The binder covers a patch of an NTF2 fold immunity protein domain-containing protein from Pseudomonadota, where arginine-rich helices lie beside loops bearing both nonpolar and positively charged side chains. It is a minibinder of 64 residues that meets this surface with two helices and the loop between them.

Target sequence: MESVERLRCFIEDMLEWETSFGSKRRAHQREMPDDQEGRLCLVQDNREKLLGIFEKHLSSSALATTAQARLSTMGTARPPEYAQLIVEGTEAQVGKKVYIETYNEKSIVSRRRYSMVFDGEDSRVDAIYAWRESSDKWEKMRAI

Starting binder sequence: MKDLKPYGEHAEELYDMLRLVKNAFSEEERESLQRELRHYAFINLPPDLQARFKREFGDYLPKN

Predicted starting complex, target first:
């Protein structure tokens, strides 16, 4: 799978996961506020789904690092963090990696950059960077 | 919990998120939910209500 298509599929899966999990967690809290066991099961079920998305799209390095951070926190946002648009014309190969930028106007970190690596001909999401306006540099994010 | 009516159309959403923070079962989940709440307030509330929210519910927000 080529890099832009891999990233698009990853962002789509993450957006669906983020919105679905966030909505279900809020609904459960509203409808069954005293059901702690049900809430725990909901979180565990959605952690398994998130792991499935990561295994489908991420490099081994990302799975071992930034994916684990996200699986631990299970972070979501409203509006969603993964409502990201791939910025046309930003795909650039640098050595063995491909870099692609995304934009989300409704995020505190609006500009992001993904590094993609290859497993044979199969492109994988390897790292994510946030543009830091205060220092004019890309900073690697701890969690994907 | 303090009255959320001043927040108008955002009252229900803020209420749900505040309860999620209160009922978090781990510190990691709590921190994530607190960041989600801060993000929601920053993006969706006008500046005067953002300032009010920080004053009234600052204990539910991340410390950094």
């Amino acid at each position: 799978m080529e890099s832009v298509e891999r990233l698009r599929c990853f962002i789509e899966d993450m957006l669906e996961w983020e919105t679905s999990f966030g909505s279900k967690r809020r609904a459960h809290q509203r409808e069954m506020p005293d059901d702690q066991e049900g809430r725990l099961c909901l979180v565990q079920d959605n952690r398994e789904k998130l792991l499935g998305i990561f295994e489908k799209h991420l490099s081994s390095s990302a799975l071992a690092t930034t994916a684990q951070a996200r699986l631990s926190t299970m972070g979501t946002a409203r509006p969603p963090e993964y409502a990201q648009l791939i910025v046309e014309g930003t795909e650039a190969q640098v050595g063995k990696k491909v870099y692609i930028e995304t934009y989300n106007e409704k995020s505190i970190v609006s500009r992001r950059r993904y590094s993609m690596v290859f497993d044979g001909e199969d492109s994988r999401v390897d790292a994510i960077y946030a543009w830091r306006e205060s220092s004019d540099k890309w900073e690697k994010m701890r969690a994907i | 919990m303090k009255d959320l009516k001043p927040y108008g159309e955002h009252a229900e959403e803020l209420y749900d998120m505040l309860r999620l923070v209160k009922n978090a079962f781990s510190e990691e989940e709590r921190e994530s939910l607190q960041r989600e709440l801060r993000h929601y307030a920053f993006i969706n509330l006008p500046p005067d209500l953002q300032a009010r929210f920080k004053r009234e519910f600052g204990d539910y927000l991340p410390k950094n």

Every structure and effect here is computed, not measured, and comes from comparing predicted interfaces. Each design mutates the running best, initially the starting binder, and is judged against it.

## Design 1: S32R and I43R

On binder helix 2, S32 rests against target T73 and hydrogen bonds to its backbone, while I43 lies against target P79 and K106. If we make S32R and I43R, do we lose affinity?

Yes, predicted affinity falls. The variant cannot be placed reliably, but two bulky positive side chains probably suit this basic surface poorly. Either mutation could be responsible.

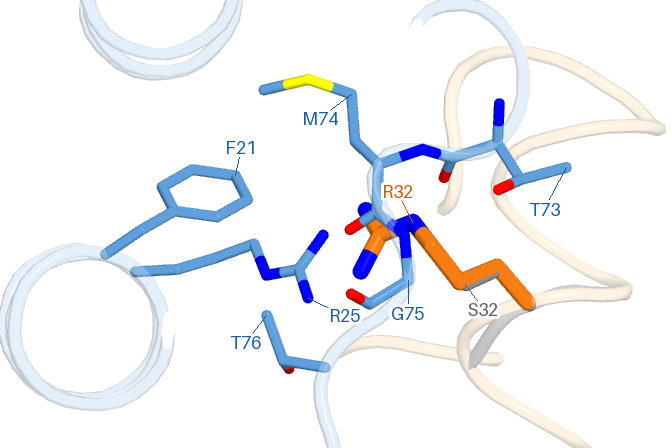
S32R overlaid on the earlier pose, with the old side chain gray, the new one orange and target residues including R25 and T73 blue. The close-ups each come from a single predicted structure, whose polar contacts are dashed; some don't hold up in repeat predictions, and the text doesn't count them.

## Design 2: E13D and L33E

Binder E13, on helix 1, forms salt bridges with target R26 and R78, and binder L33, on helix 2, grazes target R25. Is the E13D and L33E variant better, worse or tied?

Worse, in the prediction, and its contacts are uncertain. The shorter aspartate may struggle to reach both arginines, or position 33 may prefer a nonpolar residue.

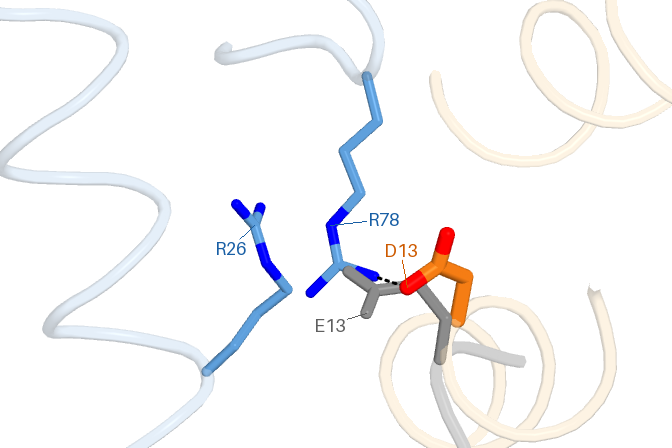
E13D beside target R26 and R78.

## Design 3: D16N and E36D

Binder D16, on helix 1, pairs with target R30. Binder E36, on helix 2, forms salt bridges with target R25 and R26, hydrogen bonds to T76 and touches A77. Should we expect D16N with E36D to leave binding intact, or change it?

We should expect a change for the worse. No dependable pose emerges, though neutralizing one acid and shortening the other could each weaken pairing with the arginines.

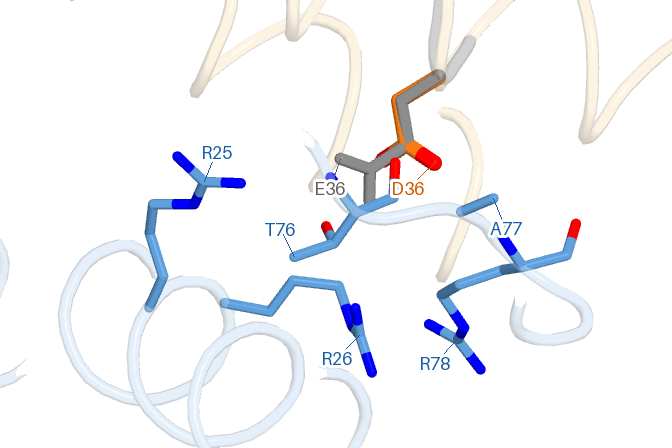
E36D overlaid on the earlier pose, near target R25, R26 and T76.

## Design 4: H39F

Binder H39, on helix 2, sits against target A77 and I108 and hydrogen bonds to the target backbone at R78 and K106. Does H39F strengthen binding?

No, modelled binding gets weaker. The new ring's placement is unclear, but phenylalanine lacks histidine's ring nitrogens, which suggests that this site needs more than an aromatic shape.

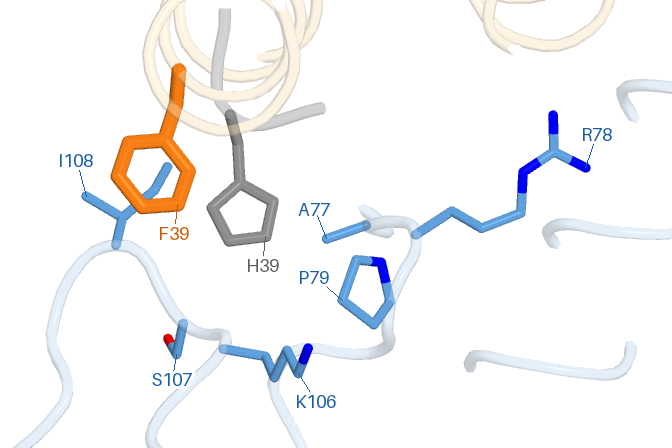
H39F among target A77, R78, K106 and I108.

## Design 5: E13R and E28K

Binder E13 pairs with target R26 and R78, and binder E28, on helix 2, hydrogen bonds to target S72. Do E13R and E28K together cost us affinity?

Yes, computed affinity drops. With no trustworthy pose, repulsion between the new arginine and the target's arginines is only a likely explanation, and the share of E28K is unknown.

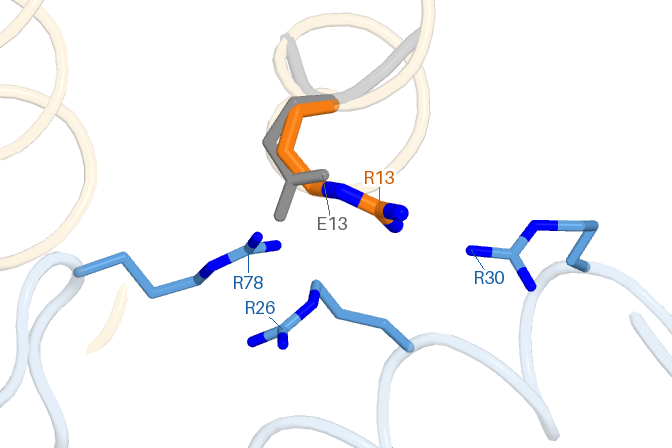
E13R overlaid on the earlier pose, near target R26, R30 and R78.

## Design 6: R19L

Binder R19, on helix 1, leans on target Q29. Which describes R19L: better, worse or a tie?

A predicted tie, so the mutation is not kept. Arginine seems dispensable here, although the structure is too uncertain to show whether leucine takes over its contact.

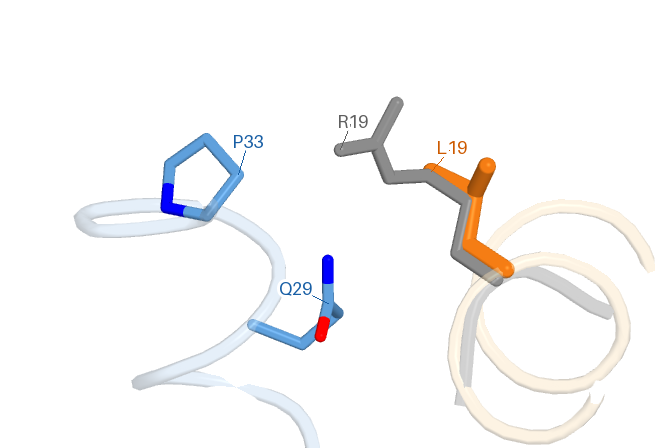
R19L beside target Q29 and P33.

## Design 7: E29D

Binder E29, on helix 2, makes a salt bridge with target R25. Should E29D preserve binding or alter it?

It is predicted to leave binding about intact, and glutamate stays. Retaining the charge may be enough in this setting, but no reliable pose confirms that the bridge survives.

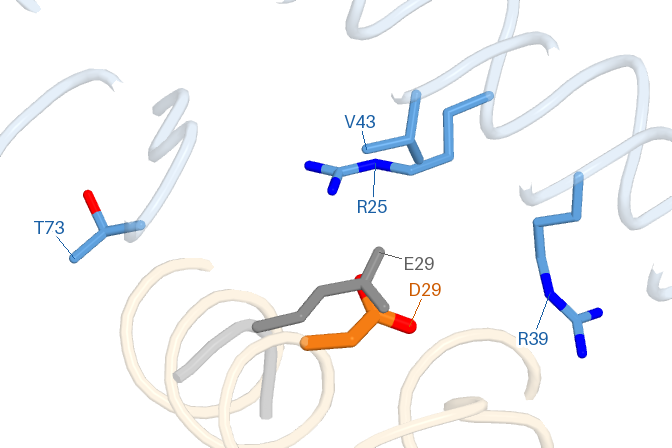
E29D with target R25, R39, V43 and T73.

## Design 8: F42Y

Binder F42, on helix 2, lies against target I108. Does F42Y make binding stronger?

No, predicted binding stays about the same. Tyrosine also contacts target I108, suggesting that the ring does the work and the hydroxyl adds little. The running best keeps phenylalanine.

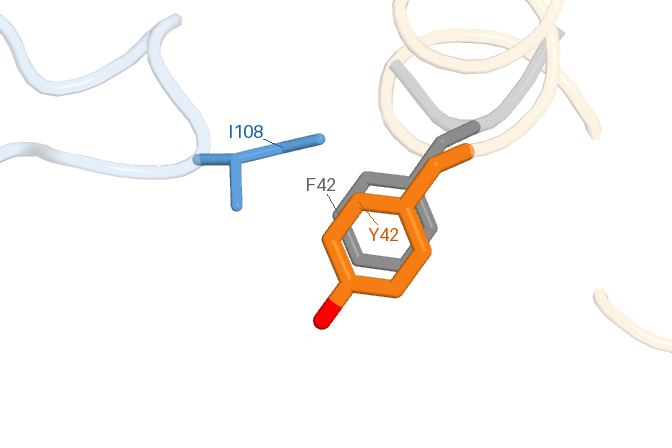
F42Y beside target I108.

## Design 9: D16R and F25D

Binder D16 pairs with target R30, and F25, in the binder's loop, rests on target L40. If we make D16R and F25D, does affinity suffer?

Yes, it is predicted to fall. The new contacts are unresolved, but D16R could set like charges face to face, and F25D could give up a hydrophobic contact.

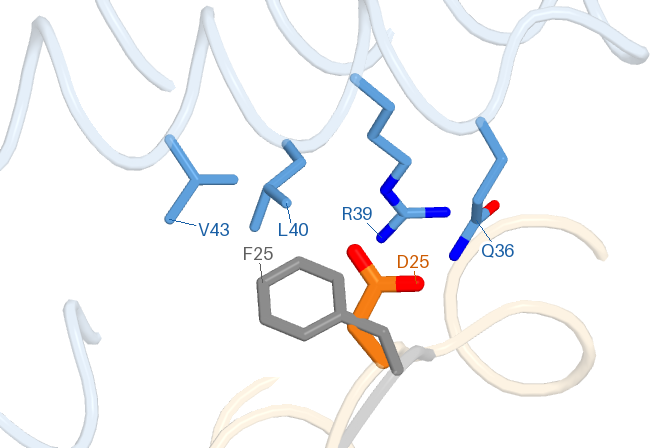
F25D overlaid on the earlier pose, near target Q36, R39, L40 and V43.

## Design 10: L33W and E36D

Binder L33 only brushes target R25, whereas binder E36 engages target R25, R26, T76 and A77. Does L33W with E36D rate as better, worse or tied?

Worse, by the computation, with no clear binding geometry. Both designs containing E36D have lost ground, hinting that reach matters, but neither isolates it, and the bulky tryptophan could also be at fault.

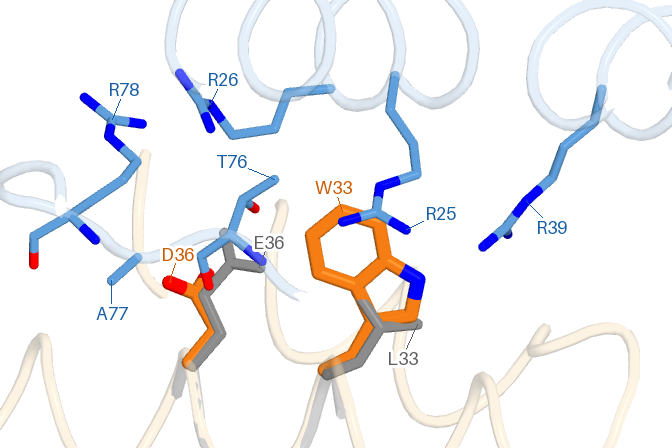
E36D and L33W overlaid on the earlier pose, near target R25, R26 and T76.

## Design 11: R19K and E28I

Binder R19 touches target Q29, and binder E28 hydrogen bonds to target S72. Should we expect R19K with E28I to leave binding as it is, or change it?

Predicted binding changes greatly for the better, and both mutations enter the running best. Binder K19 just grazes target Q29, and binder I28 skims target S72 and T73. Elsewhere, binder N23 gains packing against target Q29 and binder H39 against target S107, while binder S32 loses its packing against target T73.

These small shifts do not readily explain so large a gain, and neither mutation can be credited alone.

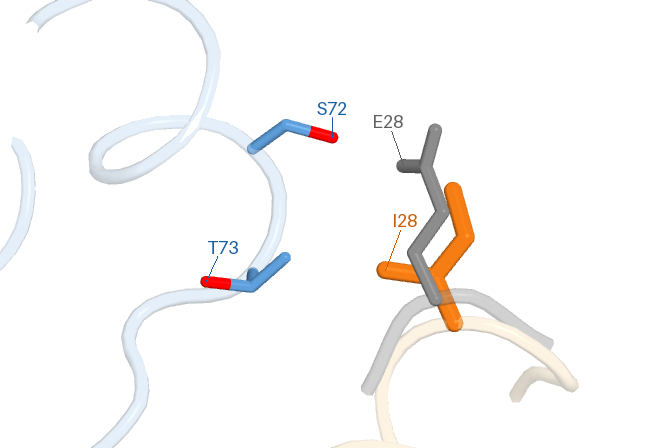
E28I beside target S72 and T73.

## Design 12: E36Q

Binder E36 forms salt bridges with target R25 and R26, hydrogen bonds to T76 and lies along T76, A77 and R78. Does E36Q tighten binding?

No, modelled binding becomes far weaker, and the pose is uncertain. Glutamine is nearly the same size as glutamate and can still hydrogen bond, so the lost negative charge is the likely cause.

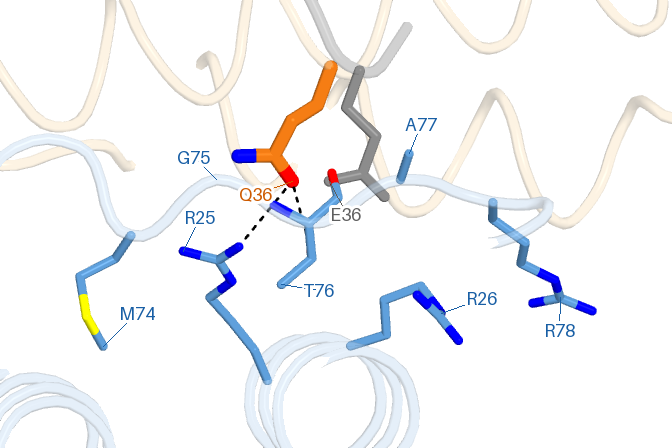
E36Q among target R25, R26, T76, A77 and R78.

## Design 13: N44M

Binder N44, on helix 2, scarcely reaches target R78 and P79. If we make N44M, do we lose affinity?

No, we gain predicted affinity, and N44M joins the running best. Methionine settles against target P79, while binder D16 adds packing with target R26 and binder I43 with target I108. A longer nonpolar side chain probably covers the proline ring better than a short amide does.

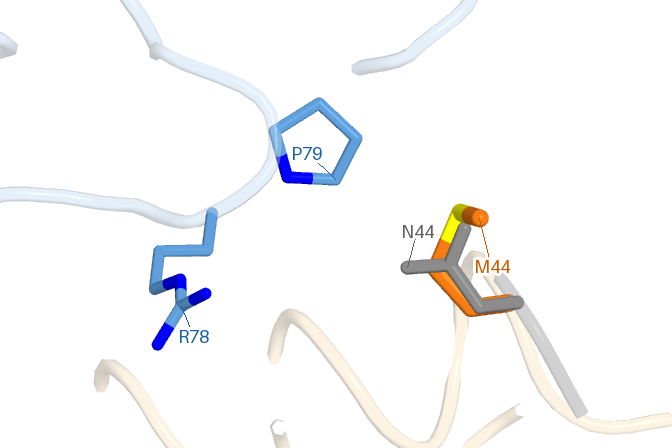
N44M beside target R78 and P79.

## Design 14: A24R and H39R

A24, in the binder's loop, lightly touches target R39, and binder H39 nestles against target A77, S107 and I108. Is A24R with H39R better, worse or a tie?

Far worse, as predicted, with no reliable placement. Both mutations bring bulk and positive charge near basic target residues, so crowding and repulsion are plausible at either site.

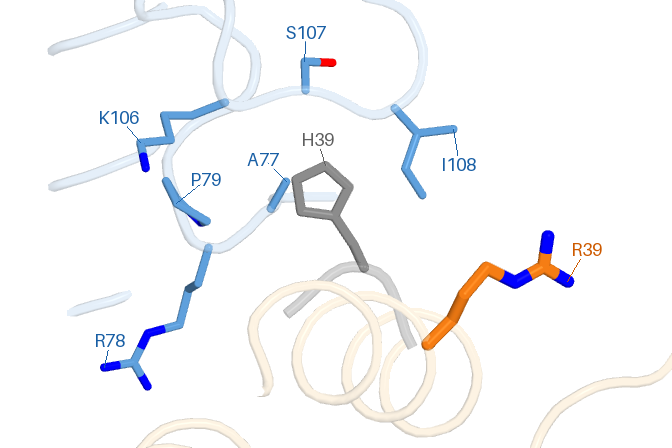
H39R overlaid on the earlier pose, near target A77, R78, K106 and I108.

## Design 15: L20Q and I43W

Binder L20, on helix 1, lies across target R25, R26 and Q29, and its backbone hydrogen bonds to target R39. Binder I43 contacts target P79, K106, S107 and I108. Should L20Q with I43W leave binding intact, or change it?

Computed binding changes much for the worse. The glutamine hydrogen bonds to the backbone of target R25 but keeps packing only with R26 and Q29. The tryptophan retains target P79 and K106 but loses S107 and I108.

Binder E13, D16 and N23 also lose packing, although binder K19 gains some, E13 gains a salt bridge to target R30 and N23 a hydrogen bond to target Q29. The added polar contacts apparently cannot make up for a poorer fit.

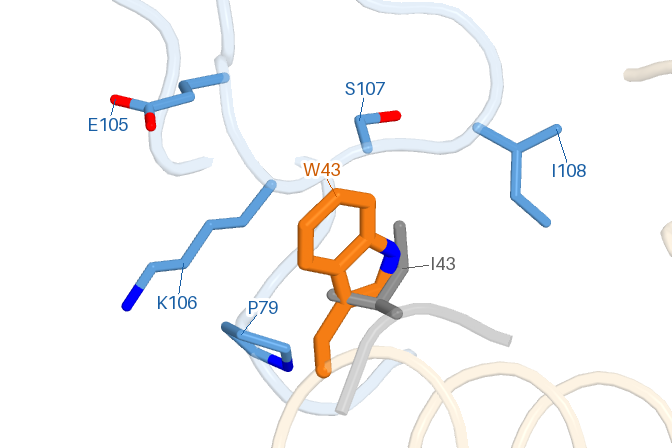
I43W among target P79, K106, S107 and I108.

## Design 16: A24L

Binder A24 makes only glancing contact with target R39. Does A24L strengthen binding?

No, predicted binding gets much weaker, and no firm pose is found. Leucine may crowd target R39, which hydrogen bonds to the nearby binder backbone, or distort the loop. Excess bulk would also fit the loss in the design containing A24R.

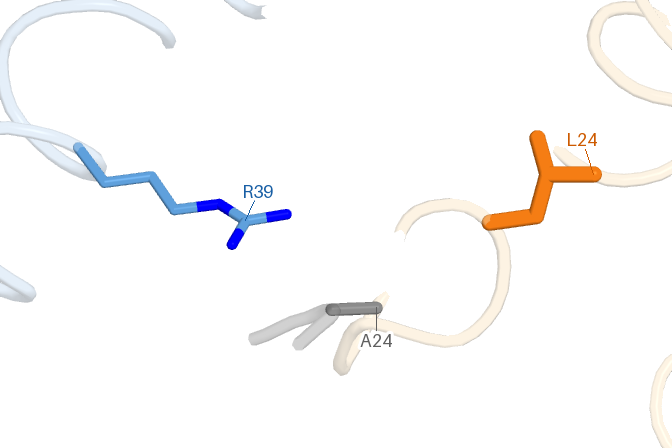
A24L overlaid on the earlier pose, beside target R39.

## Design 17: N23Y and H39F

Binder N23, on helix 1, touches target Q29 and hydrogen bonds through its backbone to target R39. Binder H39 meets target A77, S107 and I108. Do we give up affinity with N23Y and H39F?

Yes, predicted affinity falls sharply, and the contacts cannot be assigned. H39F was unfavorable alone in the starting binder and probably contributes, while the effect of the larger tyrosine remains open.

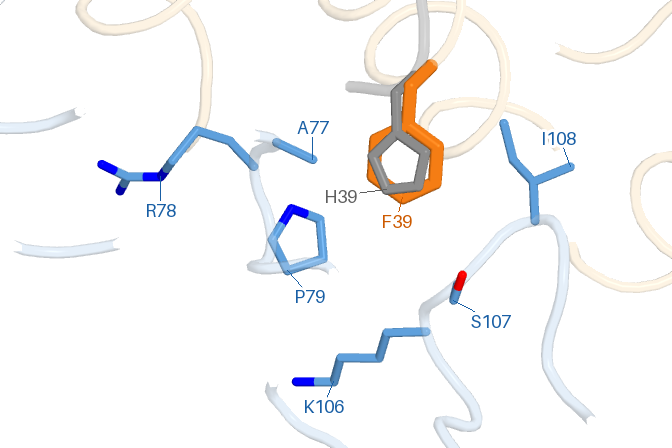
H39F among target A77, S107 and I108.

## Design 18: E29D

In the running best, binder E29 forms its salt bridge with target R39. Would we call E29D better, worse or a tie here?

Far worse, in the prediction, although the same mutation tied in the starting binder. Neither variant has a dependable pose, but glutamate's partner has changed from target R25 to R39, and this pairing may need the longer side chain.

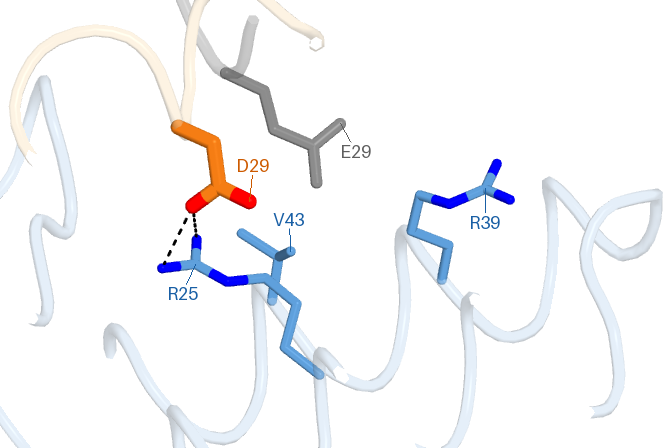
E29D with target R25, R39 and V43.

## What this target wants

The best design overall carries R19K, E28I and N44M. It has a confidently modelled interface and is predicted to bind far better than the start.

Its sequence: MKDLKPYGEHAEELYDMLKLVKNAFSEIERESLQRELRHYAFIMLPPDLQARFKREFGDYLPKN

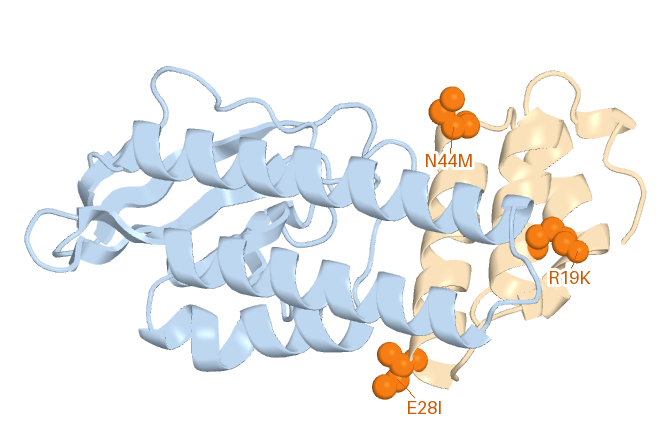
The whole final complex, with the target pale blue, the binder pale orange and the side chains changed by R19K, E28I and N44M as orange spheres.

The predictions favor acids facing the target's arginines. Binder E36 pairs with target R25 and appears to need its charge, while binder E29 appears to need its length when paired with target R39. Binder E13 and D16 pair with target R78 and R30 respectively, though both were changed only in double mutants.

Around these pairs, the predictions favor close packing: binder L20 across target R25, R26 and Q29, binder F25 against target L40, and binder I43 and M44 on target P79. Of these nonpolar residues, only methionine's benefit was isolated. Beside target I108, binder position 39 prefers histidine to phenylalanine, while position 42 accepts phenylalanine or tyrosine in the starting binder. Binder K19 and I28 are favored as a pair, and binder position 24 is best kept small.

The predictions argue against adding positive charge opposite the target's basic residues, shortening or neutralizing the paired acids, and trading snug nonpolar side chains for polar or oversized ones.